Designing an antibody against a LAGLIDADG homing endonuclease

The target is a homing endonuclease LAGLIDADG domain-containing protein from Mycobacteriaceae.

Target sequence (residues named without a prefix): MKEATEDFVRGLIHSDGCRVVANDRGVKSIRYHFTNHSEDILNLFTAALDWLGIPWTRSTKYVVSIYRKAATARLDEFIGPKV

Starting Fv (heavy H: and light L:, each numbered sequentially): VH: EVKLVESGGGLVKPGGSLKLSCAASGFTFENKLMSWVRQTADKRLEWVASIYLDVMIGYSGSVKGRFTISRDIARNILYLQMSSLRSEDTAMYYCARWLFLGSDSHHWGQGTLVTVSS VL: DVVVTQTPLSLPVSLGDQASISCRSSEVLTLGDGTTYLEWYLQKPGQSPKLLIYKASNRYPGVPDRFSGSGSGTDFTLKISRVEAEDLGVYYCFDARGPKRKFGGGTKLEIK

Here is the predicted structure of the unmutated complex.
Amino acid sequence: MKEATEDFVRGLIHSDGCRVVANDRGVKSIRYHFTNHSEDILNLFTAALDWLGIPWTRSTKYVVSIYRKAATARLDEFIGPKV
Amino acid sequence: EVKLVESGGGLVKPGGSLKLSCAASGFTFENKLMSWVRQTADKRLEWVASIYLDVMIGYSGSVKGRFTISRDIARNILYLQMSSLRSEDTAMYYCARWLFLGSDSHHWGQGTLVTVSS
Amino acid sequence: DVVVTQTPLSLPVSLGDQASISCRSSEVLTLGDGTTYLEWYLQKPGQSPKLLIYKASNRYPGVPDRFSGSGSGTDFTLKISRVEAEDLGVYYCFDARGPKRKFGGGTKLEIK
Repeated sequence: MKEATEDFVRGLIHSDGCRVVANDRGVKSIRYHFTNHSEDILNLFTAALDWLGIPWTRSTKYVVSIYRKAATARLDEFIGPKV
Repeated sequence: EVKLVESGGGLVKPGGSLKLSCAASGFTFENKLMSWVRQTADKRLEWVASIYLDVMIGYSGSVKGRFTISRDIARNILYLQMSSLRSEDTAMYYCARWLFLGSDSHHWGQGTLVTVSS
Repeated sequence: DVVVTQTPLSLPVSLGDQASISCRSSEVLTLGDGTTYLEWYLQKPGQSPKLLIYKASNRYPGVPDRFSGSGSGTDFTLKISRVEAEDLGVYYCFDARGPKRKFGGGTKLEIK
């Protein structure tokens, strides 16, 4: 059974997020960014990540980023391509 | 005035089921973090479950798979469906509204007693 | 699993004394926004628990200023500058992070 929280995070990332694959001198790294100008929406997104146990960083005033390898792998388990 | 009133507690045998209700008044229920917390006879407090917007639902490890938190927004009622009850589930069950995401008030009900005994 | 440990388990005092209660968490309670999710509750005899302190150091509205919370990371303290009879009861700290949500074992504040 899918968790409703995963579906909610997927919807937000599909709306206002992106998945970036960087190639740092032959080493690939995965990052997720979520951008929104509403502090309420940013806080709702990070609260949902907290409930999933996914660590995040507020990288700018308007951007939440997920950098840790285990965290991005966890997101990859349920974040799919946009439909 | 915010009020939370729990009901549905009682005596039940191990393996049985109970459904607790918490009637809320004095606030809009829909966008609040609602929780169940229980207190055993030795005064230990245990968080049981929380629900927000039907999308952030969490359970303590001790009840996951046996208890279900849910709510009826139209009637402003929070529920706890308890199944496969054990003697360890004997407690006073409190309904609570938590500080969360812009909410600036915190309230507990008076509790409903659940006794699981042969 | 997070372990939240309170000390002492019982704290006998005389009225007017300062009281100090410790809470230690096995995990850092600060999340990615810099906020520390530690709460303190008081349960008076015959009542439900009531919130005293949230985010480690913020007094909930209506809580007297003789209550203060401090600490960060894993070590937290609740202080009562002058204990009054209405302060007697059991104090709990609480890890208020999303799925973690764990109470300490409680500290009974009682008269010597």

All structures and binding effects here are computed predictions that experiments have yet to test.

Problem. The starting design is the incumbent, the best so far. Its H:F100, in CDR-H3, rests on the target's helical A47. What does the swap H:F100L do?

Solution. It is predicted to diminish binding sharply, and the mutant has no reliable pose. Alanine's small side chain leaves room that a flat ring probably covers better than leucine.

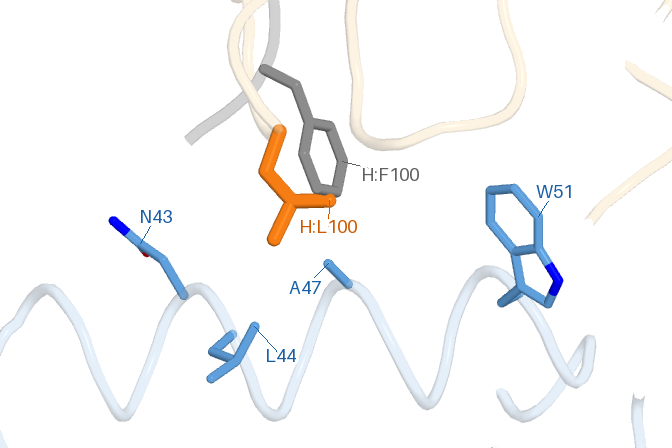
H:F100L near N43, L44, A47 and W51, with the old side chain gray, the new one orange and target residues blue. These views use one predicted model apiece and draw its polar contacts as dashes; the text counts only contacts that most of the models share.

Problem. Next door, H:L101 lies against N43, L44 and A47. How does H:L101F fare?

Solution. This swap is predicted to diminish binding. Its placement is uncertain, but a larger, purely nonpolar ring may fit poorly by this partly polar stretch of helix.

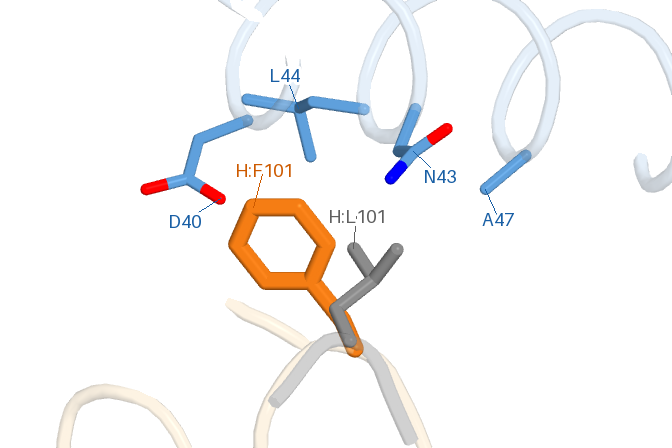
H:L101F, laid onto the incumbent's pose, near D40, N43, L44 and A47.

Problem. H:F100 covers A47, while L:L31 in CDR-L1 grazes D50 and L:G98 in CDR-L3 grazes W51. What follows from H:F100W, L:L31H and L:G98E together?

Solution. The combination is predicted to diminish binding, with no dependable pose. Glutamate near acidic D50 could be unfavorable, though no swap can be singled out.

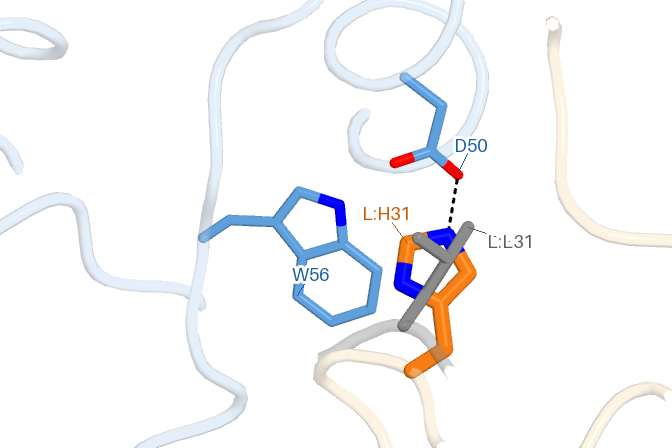
L:L31H beside D50 and W56.

Problem. L:P99, in CDR-L3, sits against D50 and W51. What is the effect of L:P99F?

Solution. Binding is predicted to diminish, and the new contacts are unresolved. Phenylalanine may give up proline's rigidity without offering anything to nearby charged groups.

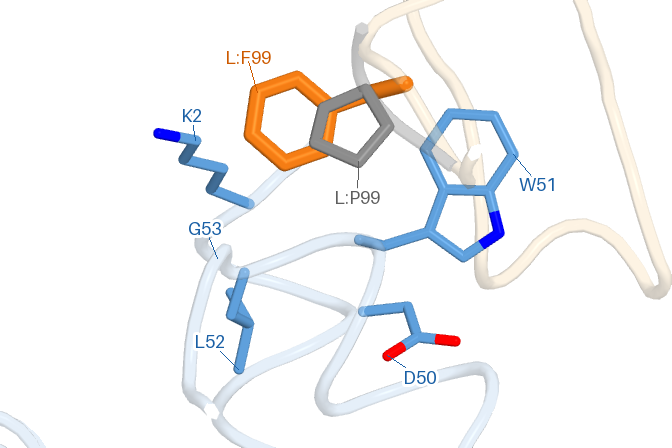
L:P99F among K2, D50, W51, L52 and G53.

Problem. H:L33, in CDR-H1, only brushes W51. Does H:L33I matter?

Solution. It is predicted to diminish binding greatly, leaving no trustworthy pose. So light a contact does not explain the loss. Branching closer to the backbone might disturb the antibody's own packing.

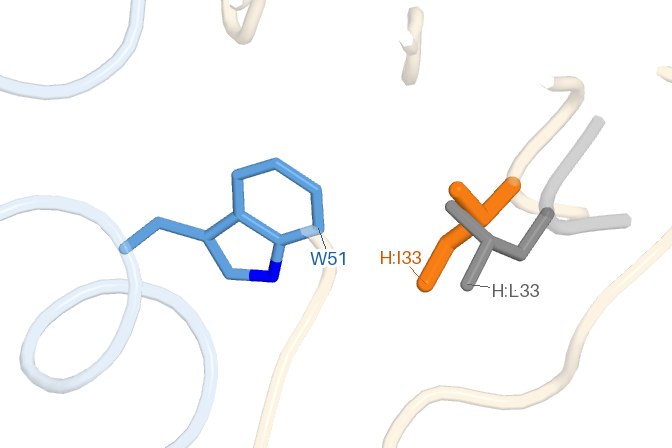
H:L33I, laid onto the incumbent's pose, beside W51.

Problem. L:L31 just reaches D50. What happens with L:L31Y?

Solution. Predicted binding stays about level. Tyrosine settles against D50 and H:L53 meets L44, but L:P99 loses D50, so the changes may cancel.

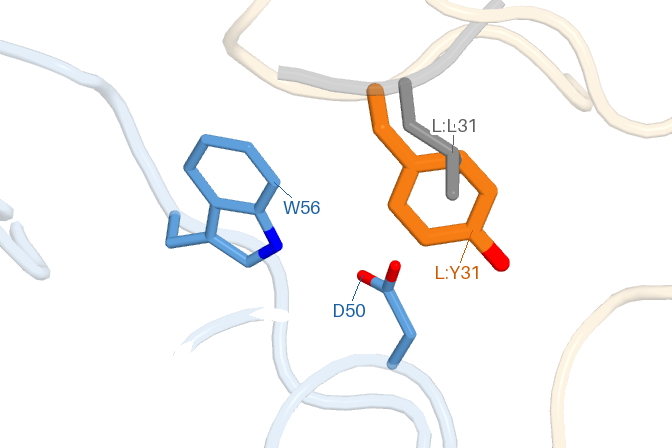
L:L31Y beside D50 and W56.

Problem. How does L:L31W perform in place of that same light touch on D50?

Solution. Again, little change in binding is predicted. Tryptophan hydrogen-bonds to D50 and lies against D50 and G53, while L:P99 lets go of D50. An added hydrogen bond need not bring a net gain.

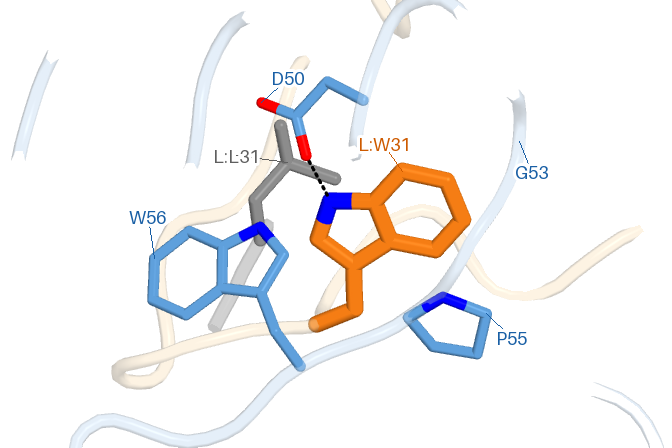
L:L31W near D50, G53, P55 and W56.

Problem. H:L101 contacts N43, L44 and A47, L:L31 grazes D50, and L:G32 skims W56, T57 and R58. What do H:L101V, L:L31F and L:G32E do together?

Solution. They are predicted to diminish binding, and the pose is unclear. Valine's shorter reach or the loss of a flexible glycine could be responsible.

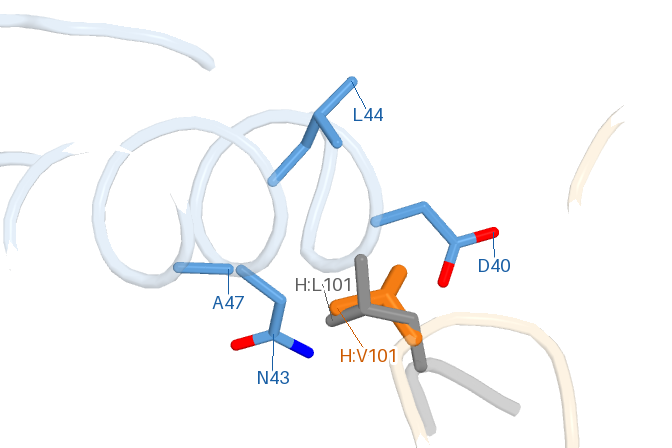
H:L101V near D40, N43, L44 and A47.

Problem. In CDR-H2, H:Y52 leans on L44, and H:V55 touches F8 while its backbone hydrogen-bonds to T5. H:F100 covers A47. What comes of H:Y52M, H:V55A and H:F100V?

Solution. This mutant is predicted to diminish binding severely and cannot be placed reliably. Each swap shrinks a side chain at a nonpolar contact, so lost packing is a plausible shared cause.

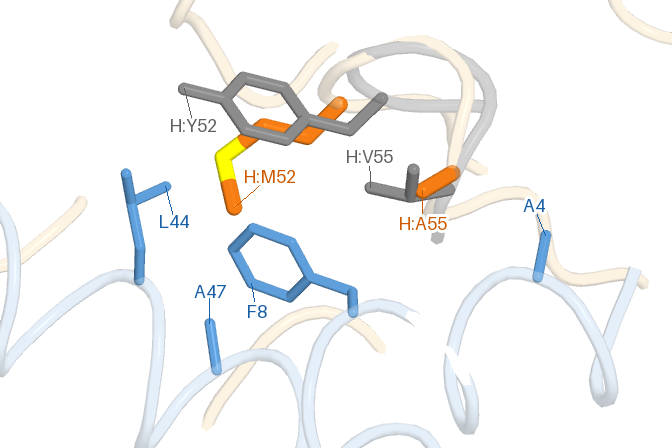
H:V55A and H:Y52M near A4, F8, L44 and A47.

Problem. L:P99 still rests against D50 and W51. What about L:P99R?

Solution. Arginine is predicted to boost binding, and this mutant becomes the incumbent. It forms a salt bridge with E3, lies along W51 and hydrogen-bonds to that residue's backbone. These polar interactions, which phenylalanine's ring cannot make, apparently outweigh the nearby like charge of R74.

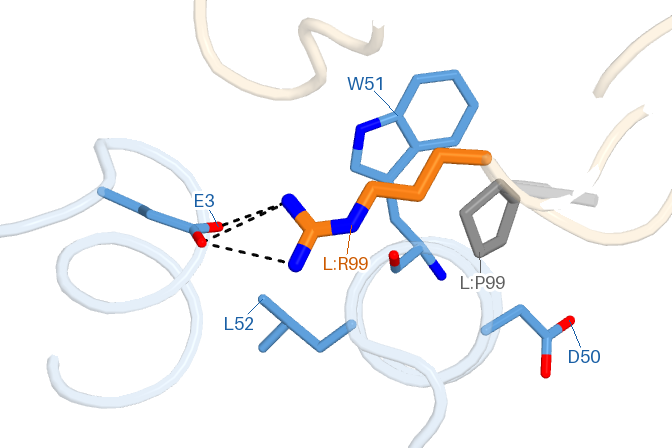
L:P99R near E3, D50, W51 and L52.

Problem. The adjacent L:G98 faintly contacts D50 and W51. How does L:G98V compare?

Solution. The swap is predicted to diminish binding. Valine presses against both residues and L:G32 gains a backbone hydrogen bond with R58, but L:L31 leaves D50 and the L:R99 salt bridge to E3 breaks. Glycine may give its neighbors the room they need.

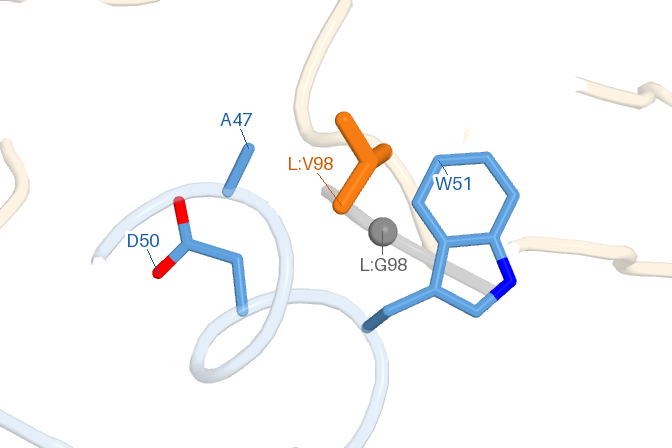
L:G98V near A47, D50 and W51.

Problem. H:V55 holds T5 and F8, H:I57 hydrogen-bonds through its backbone to W51, and H:F100 meets A47. What results from H:V55T, H:I57F and H:F100L?

Solution. Predicted binding diminishes steeply, with no credible pose. H:F100L was very costly alone and may be enough to explain this, so the other swaps remain unjudged.

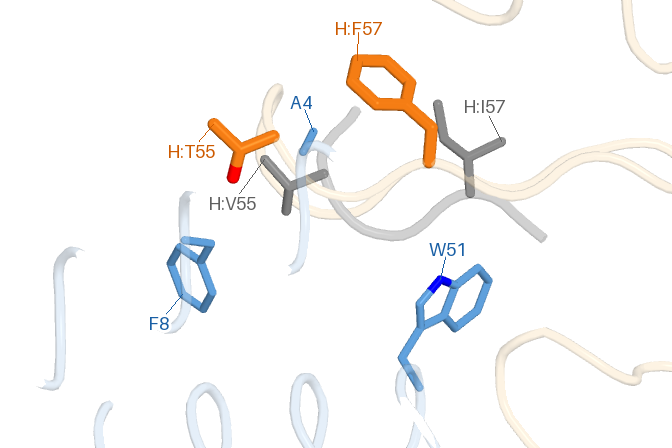
H:V55T and H:I57F near A4, F8 and W51.

Problem. In the incumbent, L:L31 sits against D50. What does L:L31I change?

Solution. Binding is predicted to be essentially unchanged, so the incumbent stays. Isoleucine keeps the D50 contact at a position that seems to accept varied bulky side chains.

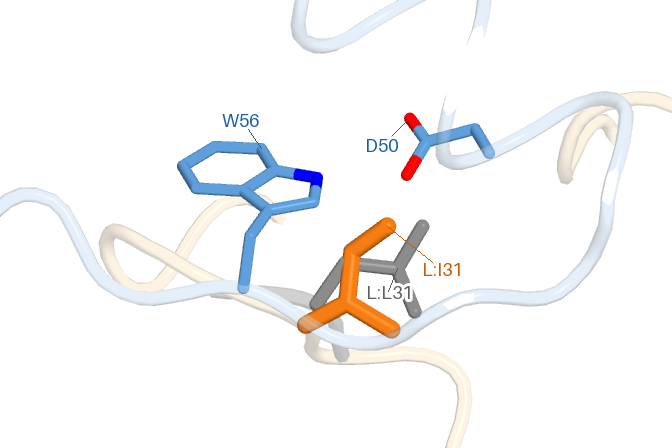
L:L31I beside D50 and W56.

Problem. H:S50 abuts W51, L:Y37 grazes D50, and L:R99 engages E3 and W51. How do H:S50N, L:Y37Q and L:R99L fare together?

Solution. They are predicted to diminish binding heavily, and no pose is convincing. Leucine cannot form the salt bridge, and asparagine may crowd W51, but their shares are unknown.

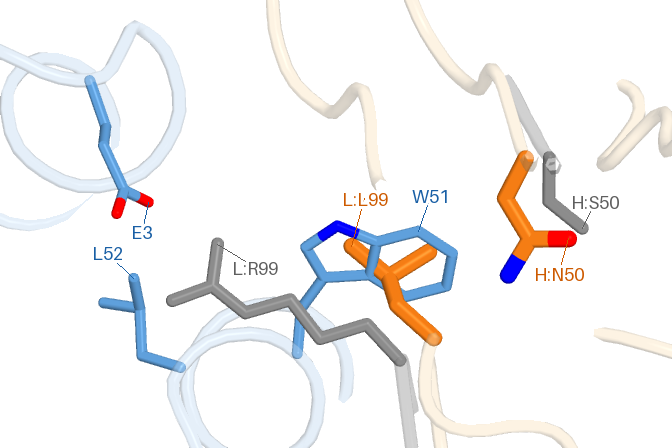
L:R99L and H:S50N, laid onto the incumbent's pose, near E3, W51 and L52.

Problem. H:S50 contacts W51, H:L101 contacts N43, L44 and A47, and L:L31 contacts D50. What is the result of H:S50G, H:L101Y and L:L31I?

Solution. Together they are predicted to boost binding, and all three pass into the new incumbent. H:Y101 spans N43, T46, A47 and D50 and hydrogen-bonds to T46 and D50, while L:I31 touches D50 and G53. H:G50 hardly reaches W51, which now meets the framework's H:W47. L:G32 gains a backbone hydrogen bond with W56. The L:R99 bond to W51 becomes backbone-to-backbone, and the one from H:I57 is lost.

Tyrosine's hydroxyl may supply what phenylalanine lacked, and glycine may make room for W51. Neither swap is tested alone, so the credit cannot be divided.

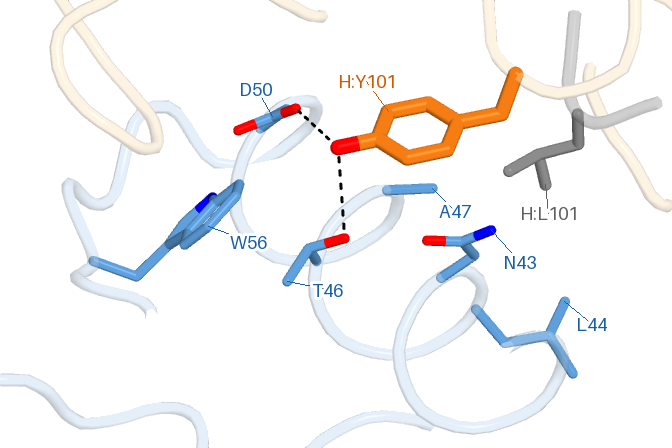
H:L101Y among N43, L44, T46, A47, D50 and W56.

Problem. H:V55 engages T5 and F8, H:F100 covers A47, and L:D33 lies against W56. What do H:V55I, H:F100L and L:D33Y do?

Solution. The set is predicted to diminish binding drastically. The new heavy-chain residues keep the old contacts, but L:Y33 moves to R58 and hydrogen-bonds to the S59 backbone. The pose shifts, with H:Y52 gaining L44 and H:Y101 losing T46 and A47. That loss may matter, and H:F100L is again a suspect.

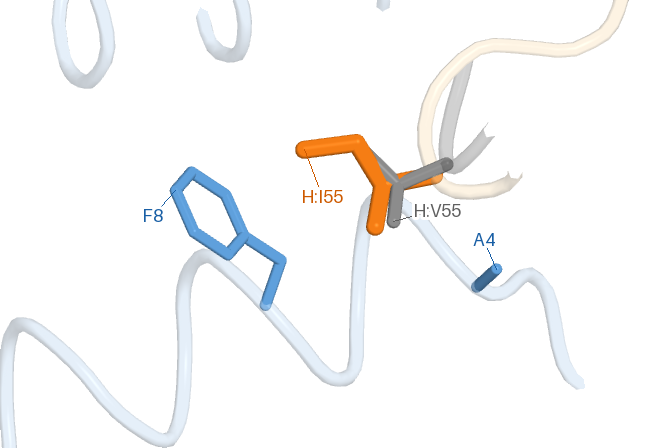
H:V55I near A4 and F8.

Problem. H:L33 now rests on W51, H:I57 brushes T5 and W51, and L:D33 meets W56. What follows from H:L33P, H:I57K and L:D33A?

Solution. Binding is predicted to diminish greatly, and the pose is indeterminate. Proline could distort a position already sensitive to isoleucine, though the other swaps may contribute.

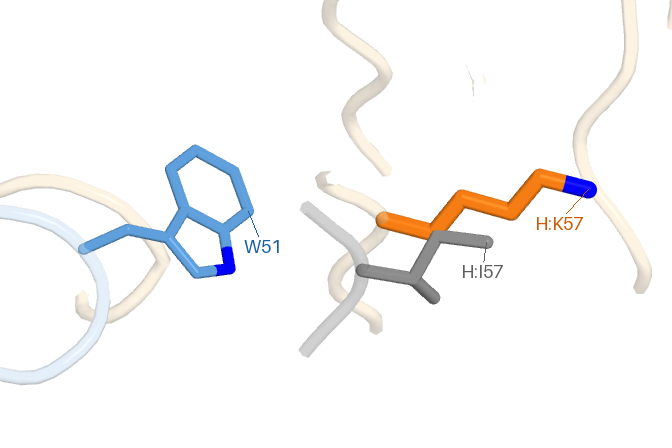
H:I57K beside W51.

Problem. H:W98, in CDR-H3, makes no lasting contact with the target. What does H:W98M do?

Solution. It is predicted to boost binding and is carried forward. Methionine makes no steady contact either, but H:F100 now also reaches D50 and W51, and H:Y101 adds a hydrogen bond to the T46 backbone. A slimmer, more flexible side chain probably lets the loop settle closer.

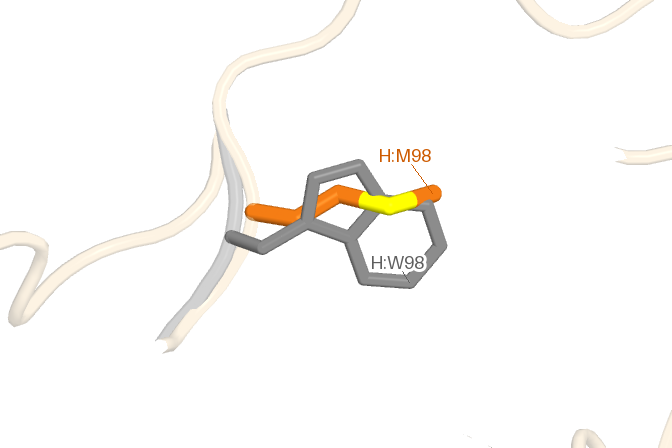
H:W98M, with no target residue close enough to be drawn.

This last incumbent is the best design overall, carrying H:S50G, H:W98M, H:L101Y, L:L31I and L:P99R. It is predicted to bind far better than the start, with moderate confidence in the modelled interface.

Final sequence: VH: EVKLVESGGGLVKPGGSLKLSCAASGFTFENKLMSWVRQTADKRLEWVAGIYLDVMIGYSGSVKGRFTISRDIARNILYLQMSSLRSEDTAMYYCARMLFYGSDSHHWGQGTLVTVSS VL: DVVVTQTPLSLPVSLGDQASISCRSSEVLTIGDGTTYLEWYLQKPGQSPKLLIYKASNRYPGVPDRFSGSGSGTDFTLKISRVEAEDLGVYYCFDARGRKRKFGGGTKLEIK

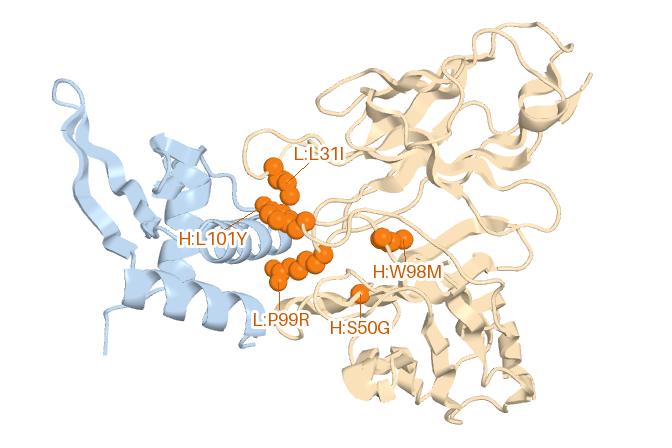
The final complex, with the target pale blue, the binder pale orange and side chains that differ from the start as orange spheres.

The predictions favor a binder that surrounds the helical face at A47, A48 and W51 with nonpolar side chains: H:F100, H:M56, H:L33 and H:W47. The polar rim suits hydrogen-bonding partners, with H:Y101 serving T46 and D50 and L:Y37 also bonding to D50. Arginine at L:99 pairs with E3. At the edges, H:V55 covers F8 and holds T5 through its backbone, while L:G32 and L:D33 meet W56. Behind the contacts, methionine is preferred to tryptophan at H:98, and the best design has glycine at H:50. L:31 tolerates several bulky residues.

The predictions argue against leucine at H:100, isoleucine at H:33, valine at L:98, and phenylalanine at H:101 or L:99. They also warn against adding contacts at the expense of the E3 salt bridge.